Getting a nanobody to hold a flat, greasy sheet surface is awkward: the binder needs enough nonpolar area to cover it, yet must still satisfy the charged and polar groups around it. That was the problem here. The target was an Sm domain-containing protein from *Candida tenuis*, possibly one domain of a longer chain. Its strands carry nonpolar residues such as V62, I81, M82 and L83, with K46, E68 and D76 supplying charge nearby. All structures and outcomes below were computed, not measured, so whether any of these designs binds is unknown.

Target sequence: MAEVATNPSVDVTGKQEEVTISTVLPLEIIDKSIGKVVTVLLTTDKEFTGKLVGFDDFVNVVLEDVTETDSEGNTDGPVKIMLLNGGQIAMISSTED

The starting nanobody, numbered sequentially along the chain, was the first running best. The model could not place it reliably on the target, so its contacts were unknown.

Starting binder sequence: QVQLVESGGGLVQPGGSLRLSCAASGFTFGDYLMNWYRQVPGQGLEWVTSILATGIPFYADSVKGRFTVSRDNPKSTVSLQMNSLKPEDTGVYYCMAQKEYSASDKHWGQGTQVTVSS

Structure prediction before any mutation:
């Protein structure tokens, strides 16, 4: 069974005394992108464009129908499923609303 | 030295079953998402199934319900149980390893032939 990201109390205000789970990105924005085509830019300047299937509490993301573009603009052939490390993600953007 | 060696292909009648296996060596298997692709005659490379290191599978619509992917991390193997085989399943089946949590490492096996003949 895929482990769905559970989002227990996340300290986003500073008024809560809940335990903060590691890194907090704007998960609501990422959650709204499930099922949409996104572009994920890594800190290595590689870009991956594909449909966002899911993510976990650490913003590791699963993409579908993925095209990789390197820092020189070269593309690599499509990969159906890819799991990307949240710690290496510099930006996630969507051309879809 | 990274190696992926597929086995278990062969000739089978429509409606039959085959079990493919992919033996991996030369990398930390538990860090890799594993894939099966197939080269269908007259077509390009087609994705069949993927399985995360955790065992979560994904299937192409054309094989869903008929194929089951599994992995044995201690043995560094991934398997594909193919049931209710059809002539359109004929092709060369490739195992492919992708490093999870990294965008860089992809390794391909040599392929194993599956022929479904009516």
């Amino acid at each position: 069974m895929a482990e769905v990201a559970t989002n227990p109390s996340v300290d986003v205000t500073g008024k809560q005394e809940e335990v903060t789970i590691s890194t907090v990105l704007p998960l609501e924005i990422i959650d709204k992108s499930i099922g949409k085509v996104v572009t994920v830019l890594l800190t290595t300047d590689k870009e991956f464009t594909g449909k966002l299937v899911g993510f976990d509490d650490f913003v590791n993301v699963v993409l579908e129908d993925v095209t990789e573009t390197d820092s020189e603009g070269n593309t690599d052939g499509p990969v159906k499923i890819m799991l990307l490390n949240g710690g290496q993600i510099a930006m996630i953007s969507s051309t879809e609303d | 030295q990274v190696q992926l060696v597929e086995s278990g292909g062969g000739l089978v009648q429509p409606g039959g079953s085959l079990r493919l296996s992919c033996a991996a060596s030369g990398f930390t298997f538990g860090d890799y998402l594993m894939n099966w692709y197939r080269q269908v005659p007259g077509q390009g490379l087609e994705w069949v199934t993927s399985i995360l290191a955790t065992g979560i599978p994904f299937y192409a619509d054309s094989v869903k319900g008929r194929f089951t992917v599994s992995r044995d991390n201690p043995k560094s193997t991934v398997s594909l149980q193919m049931n209710s085989l059809k002539p359109e399943d004929t092709g060369v089946y490739y195992c492919m390893a992708q490093k999870e949590y990294s965008a860089s490492d992809k390794h391909w096996g040599q392929g194993t032939q599956v022929t479904v003949s009516s």

The first mutant carried two substitutions, L33Y in CDR1 and K99S in CDR3. Together they were expected to hurt, and the running best stayed put. Neither residue had a dependable contact before or after. One possible reason is that tyrosine brought a polar hydroxyl to a position that had been purely nonpolar, but the pair can't be separated.

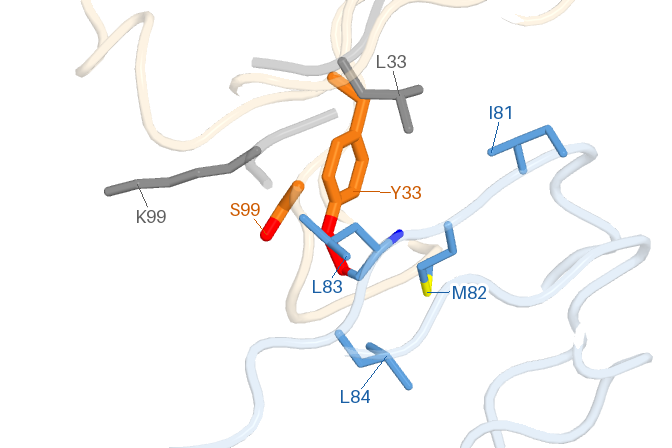
L33Y and K99S near target residues I81, M82, L83 and L84, with the old side chain gray, the new one orange and the target blue. Dashes in these pictures mark polar contacts in a single prediction; the description keeps to bonds found in a majority of the models.

Next came S50N and I56V in CDR2 with Y101W in CDR3. This mutant was also expected to hurt, so none of it was kept. With no trustworthy pose on either side, the contacts don't say which substitution mattered; the bulk of tryptophan is only one candidate.

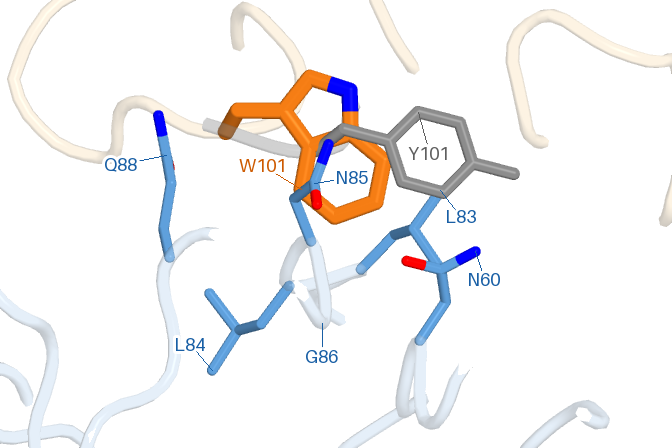
Y101W near target residues L83, L84, N85 and Q88.

Another triple combined L33I in CDR1, T54G in CDR2 and E100Y in CDR3. It was expected to hurt, and the starting design remained the running best. E100Y swapped a negative charge for an aromatic ring, which may have been costly, but the contacts were unresolved and the blame can't be assigned.

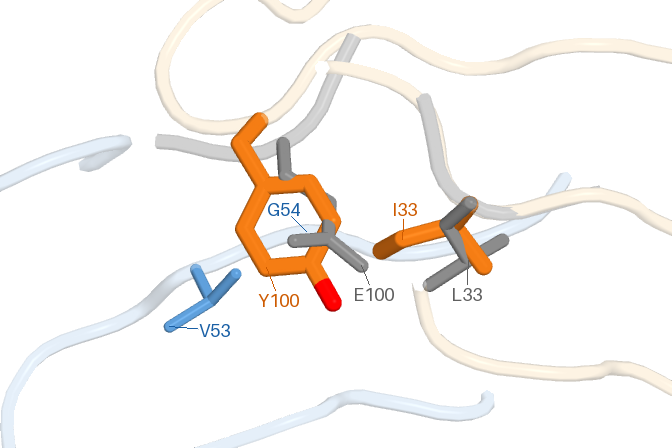
L33I and E100Y near target residues V53 and G54, with the old binder laid onto the new pose.

F58Y, in CDR2, was tried alone. It was expected to make essentially no difference, so phenylalanine stayed. Y58 did get a believable placement, against the target's V53, V62 and I81, whereas F58 had none to compare. Tyrosine keeps the aromatic ring, which probably explains why little changed.

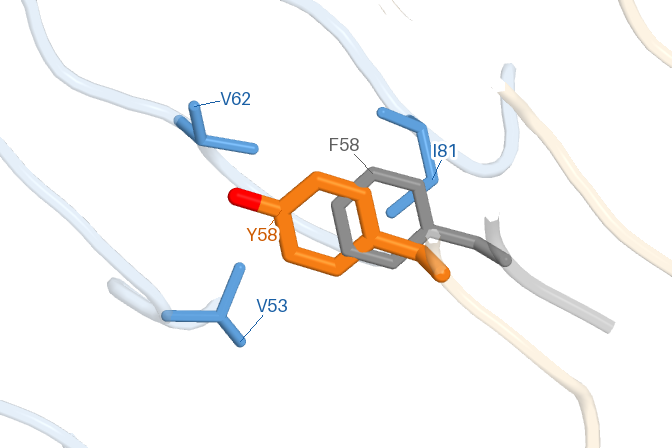
F58Y beside target residues V53, V62 and I81.

The following mutant paired L33M in CDR1 with S102T in CDR3. No real change was expected, and neither substitution was carried forward. Both are conservative, nonpolar for nonpolar and hydroxyl for hydroxyl, which fits the flat result, though no contacts were resolved to confirm it.

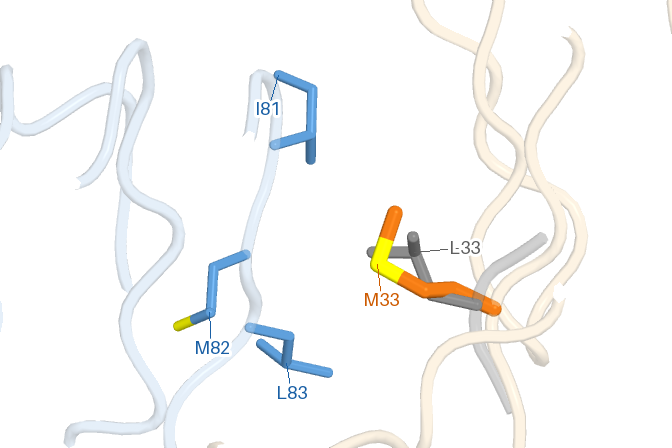
L33M near target residues I81, M82 and L83.

F58W in CDR2 then arrived with E100D in CDR3. The pair was expected to hurt and was dropped. Tryptophan is aromatic but larger than phenylalanine, so size may have been the trouble; equally, aspartate is shorter than glutamate. Without a reliable pose, that stayed open.

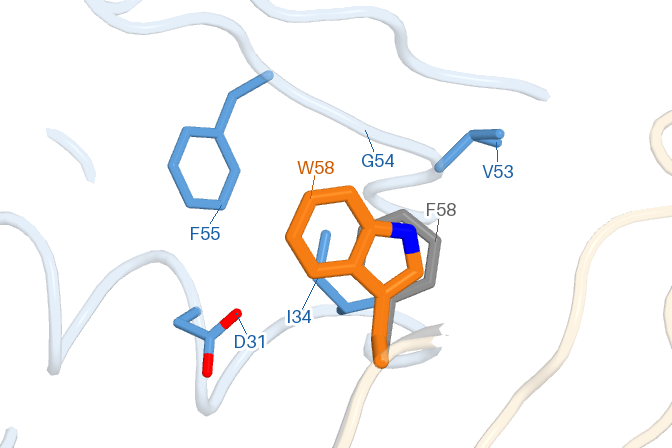
F58W near target residues D31, I34, V53, G54 and F55, with the old binder laid onto the new pose.

Another mutant joined S50K and F58L in CDR2 to K106R in CDR3. It was expected to hurt, leaving the running best unchanged. The loss of the aromatic ring at 58 was a plausible cause, since K106R kept its positive charge, but S50K added a new one and no contacts were available to decide.

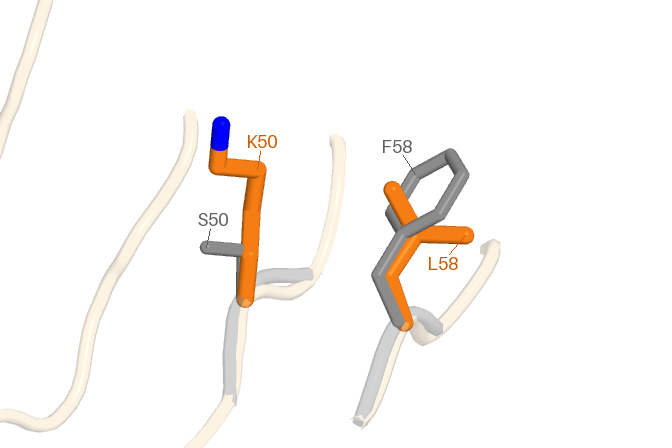
F58L and S50K with the old binder laid onto the new pose, where no target residue lies close enough to be drawn.

I56L in CDR2 was combined with E100Y and A103I in CDR3. This mutant, too, was expected to hurt, and nothing carried over. E100Y had now appeared in two unfavorable combinations, which hinted that the glutamate's charge was useful without proving it. The pose was again unreliable.

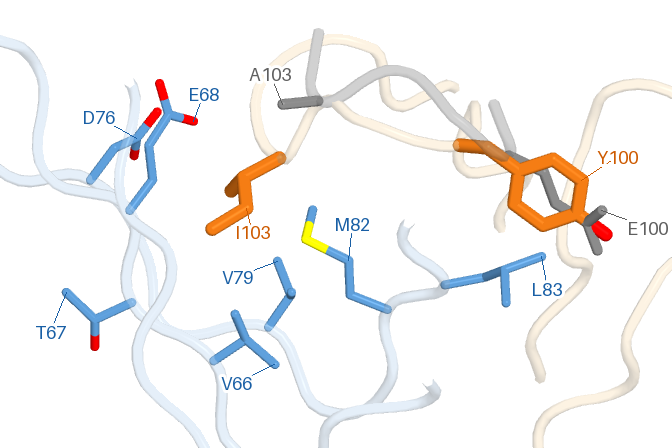
A103I and E100Y near target residues E68, D76, V79, M82 and L83, with the old binder laid onto the new pose.

L33R put a positive charge into CDR1 as a single substitution. It was expected to hurt, so leucine stayed. No contacts were resolved, but the likely reason is simple: a charged side chain is a poor replacement for a nonpolar one where the surroundings are greasy.

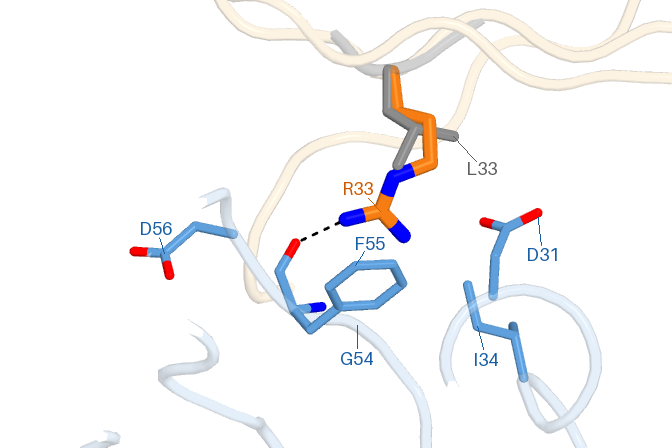
L33R near target residues D31, I34, G54, F55 and D56, with the old binder laid onto the new pose.

Two neighbors in CDR3 changed next, A103P and S104N. The expected effect was close to nil, and both were left out. The contacts, unresolved before and after, don't explain why the pair was tolerated.

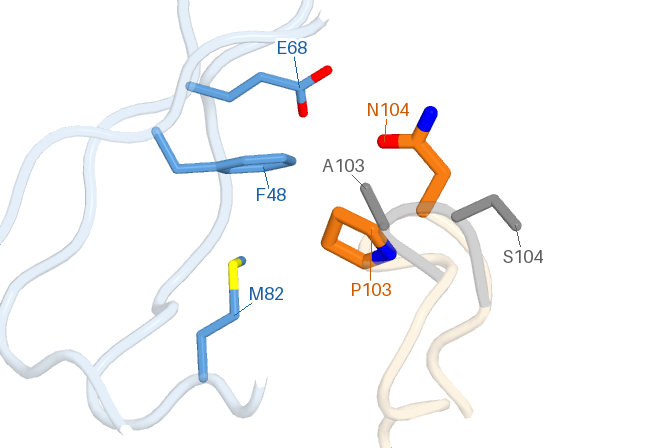
A103P and S104N near target residues F48, E68 and M82, with the old binder laid onto the new pose.

I56W in CDR2 was then tested with Y101R and A103G in CDR3. Together they were expected to hurt, and the running best held. Three large changes in character at once, with no dependable contacts, leave no way to single one out.

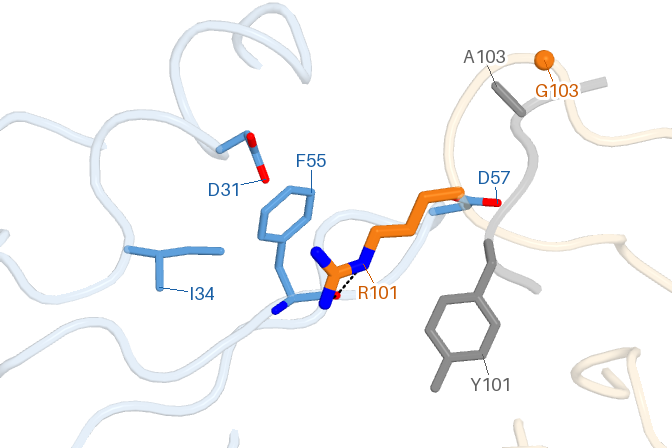
Y101R and A103G near target residues D31, I34, F55 and D57, with the old binder laid onto the new pose.

F58L, seen earlier in a triple, was now tried alone in CDR2. It was expected to hurt, and phenylalanine was retained. So this substitution was unfavorable by itself. Leucine is nonpolar but has no ring, and F58Y had been neutral, so aromaticity at 58 probably matters. No pose was reliable enough to show the lost contact.

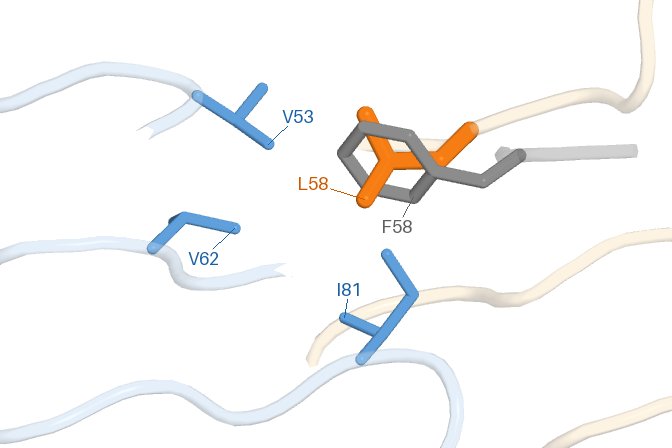
F58L near target residues V53, V62 and I81.

Q98N and K99L, adjacent in CDR3, made up the next mutant. The pair was expected to hurt and was not kept. It removed a positive charge at 99 and shortened the polar side chain at 98, but the contacts gave no basis for choosing between them.

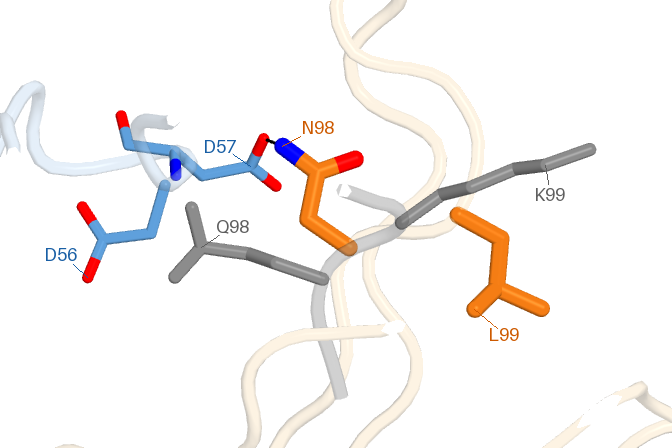
Q98N and K99L near target residues D56 and D57, with the old binder laid onto the new pose.

Then Q98V and Y101N, both in CDR3, went in together. They were expected to help by a large margin, and this mutant became the running best, carrying both forward. It also had a dependable pose. V98 sat against the target's M82, nonpolar on nonpolar. N101 touched L42, L84, N85 and Q88, shared a backbone-to-backbone hydrogen bond with L83, and used its side chain to hydrogen-bond the backbone of N85. Asparagine's small polar side chain plausibly suits that spot, but the gain belongs to the pair.

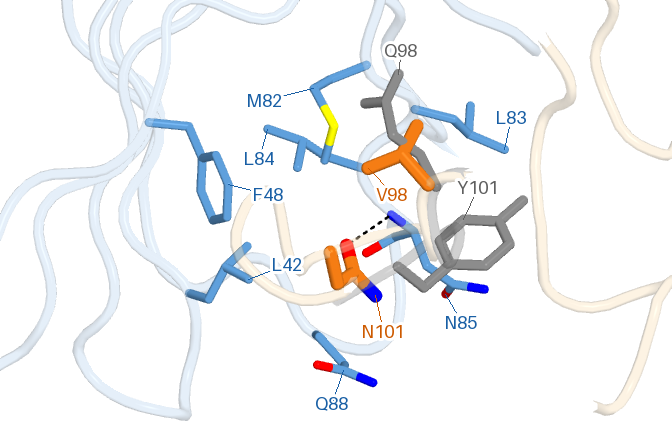
Q98V and Y101N near target residues L42, M82, L83, L84, N85 and Q88, with the old binder laid onto the new pose.

On that background, A103V was tried alone in CDR3. It was expected to help, and V103 joined the running best. A103 had touched E68 and M82; V103 reached F48, E68, D76 and V79, while its backbone kept a hydrogen bond to E68. S104 also gained hydrogen bonds to E68, from both backbone and side chain. The larger nonpolar side chain probably covered more of the surface.

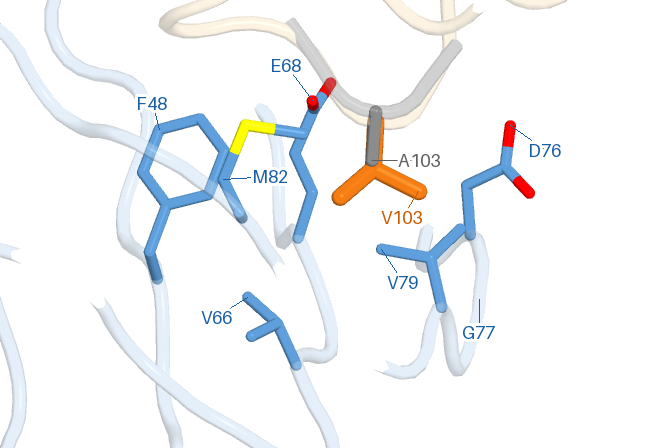
A103V near target residues F48, E68, D76, V79 and M82.

V98I followed, a single substitution in CDR3. It was expected to hurt, so valine stayed. I98 held on to M82 and added V79, and N101 gained a hydrogen bond to Q88, but S104 lost its side-chain hydrogen bond to E68. Perhaps the extra bulk disturbed the neighboring loop; more nonpolar contact did not pay here.

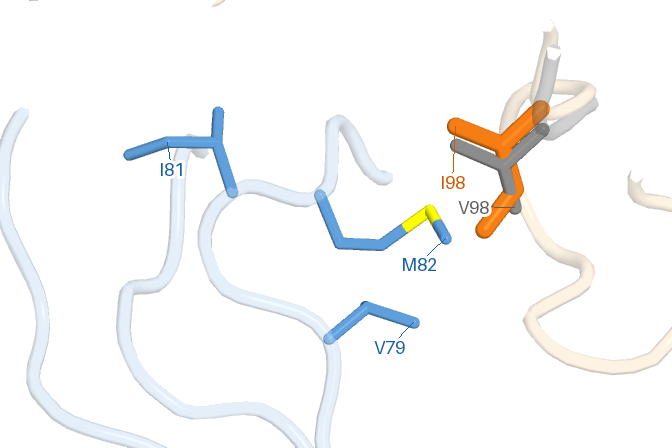
V98I near target residues V79, I81 and M82.

E100L, again alone in CDR3, replaced a charged side chain with a nonpolar one. It was expected to hurt badly, and glutamate was kept. E100 had rested against L83, while L100 only grazed L83 and N85. S102 also lost its hydrogen bond to K46, although N101 gained one to Q88. Losing the negative charge was probably part of the cost.

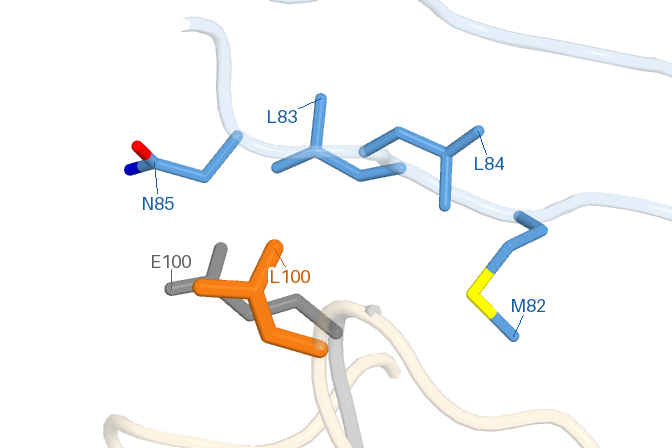
E100L near target residues M82, L83, L84 and N85.

A triple came next: L33I in CDR1, F58Y in CDR2 and K106R in CDR3. It was expected to help, and all three were carried forward. I33 touched M82 and L83 where L33 had touched I81 and M82. Y58 kept F58's contacts with V62 and I81, and R106 kept K106's salt bridge with D76. N101 gained a side-chain hydrogen bond to N85 but lost its contact with L84. Each swap preserved the chemical character of its position, which may be why the set was tolerated, but the gain can't be divided among them.

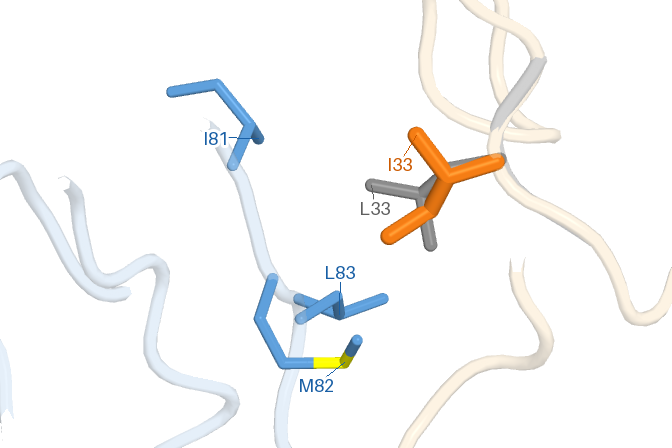
L33I near target residues I81, M82 and L83.

The next mutant changed three CDR3 positions, N101I, S102E and R106F. It was expected to hurt severely, and none was kept. Before, N101 had touched L42 and N85 and hydrogen-bonded L83 and N85, S102 had hydrogen-bonded K46, and R106 had paired with D76. Afterwards no reliable pose remained. Losing polar and charged partners together probably explains much of it, though not which loss was worst.

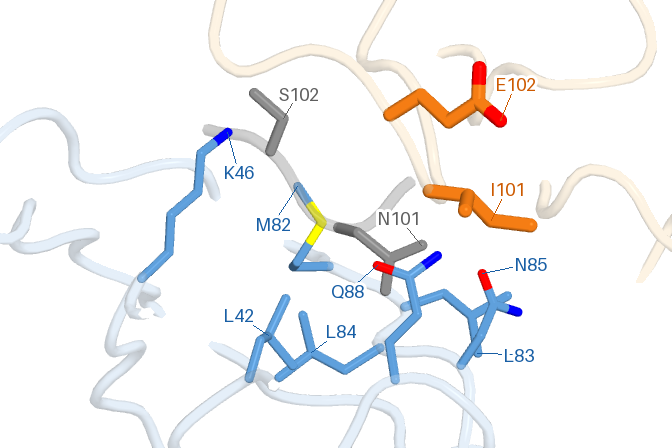
N101I and S102E near target residues L42, K46, L83, L84, N85 and Q88, with the mutant laid onto the earlier design's pose.

That left the mutant with L33I, F58Y and K106R, built on Q98V, Y101N and A103V, as the overall best, predicted to be far better than the start.

Final binder sequence: QVQLVESGGGLVQPGGSLRLSCAASGFTFGDYIMNWYRQVPGQGLEWVTSILATGIPYYADSVKGRFTVSRDNPKSTVSLQMNSLKPEDTGVYYCMAVKENSVSDRHWGQGTQVTVSS

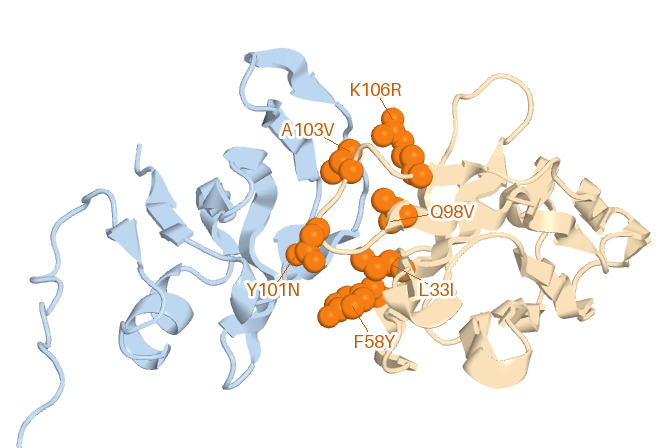
The whole final complex, with the target pale blue, the binder pale orange and the side chains that differ from the start as orange spheres.

So what does this target want? The predictions favor a CDR3 that mixes modest nonpolar side chains with well-placed polar ones. At 103, valine beat alanine on its own, covering F48 and V79 beside E68. At 98, valine against M82 was preferred to isoleucine, so bigger was not better. At 101, asparagine is the best-supported choice, facing L83 and N85, though it arrived with Q98V. Keep glutamate at 100: leucine alone was very costly, while tyrosine and aspartate appeared only in unfavorable combinations. Serine at 102 faces K46, and a positive charge at 106, lysine or arginine, pairs with D76.

Outside CDR3, position 58 favors phenylalanine or tyrosine against V62 and I81; leucine hurt alone, and tryptophan was tested only with another change. Position 33 favors a nonpolar side chain near M82, and arginine there is best avoided, but whether isoleucine really beats leucine remains unsettled.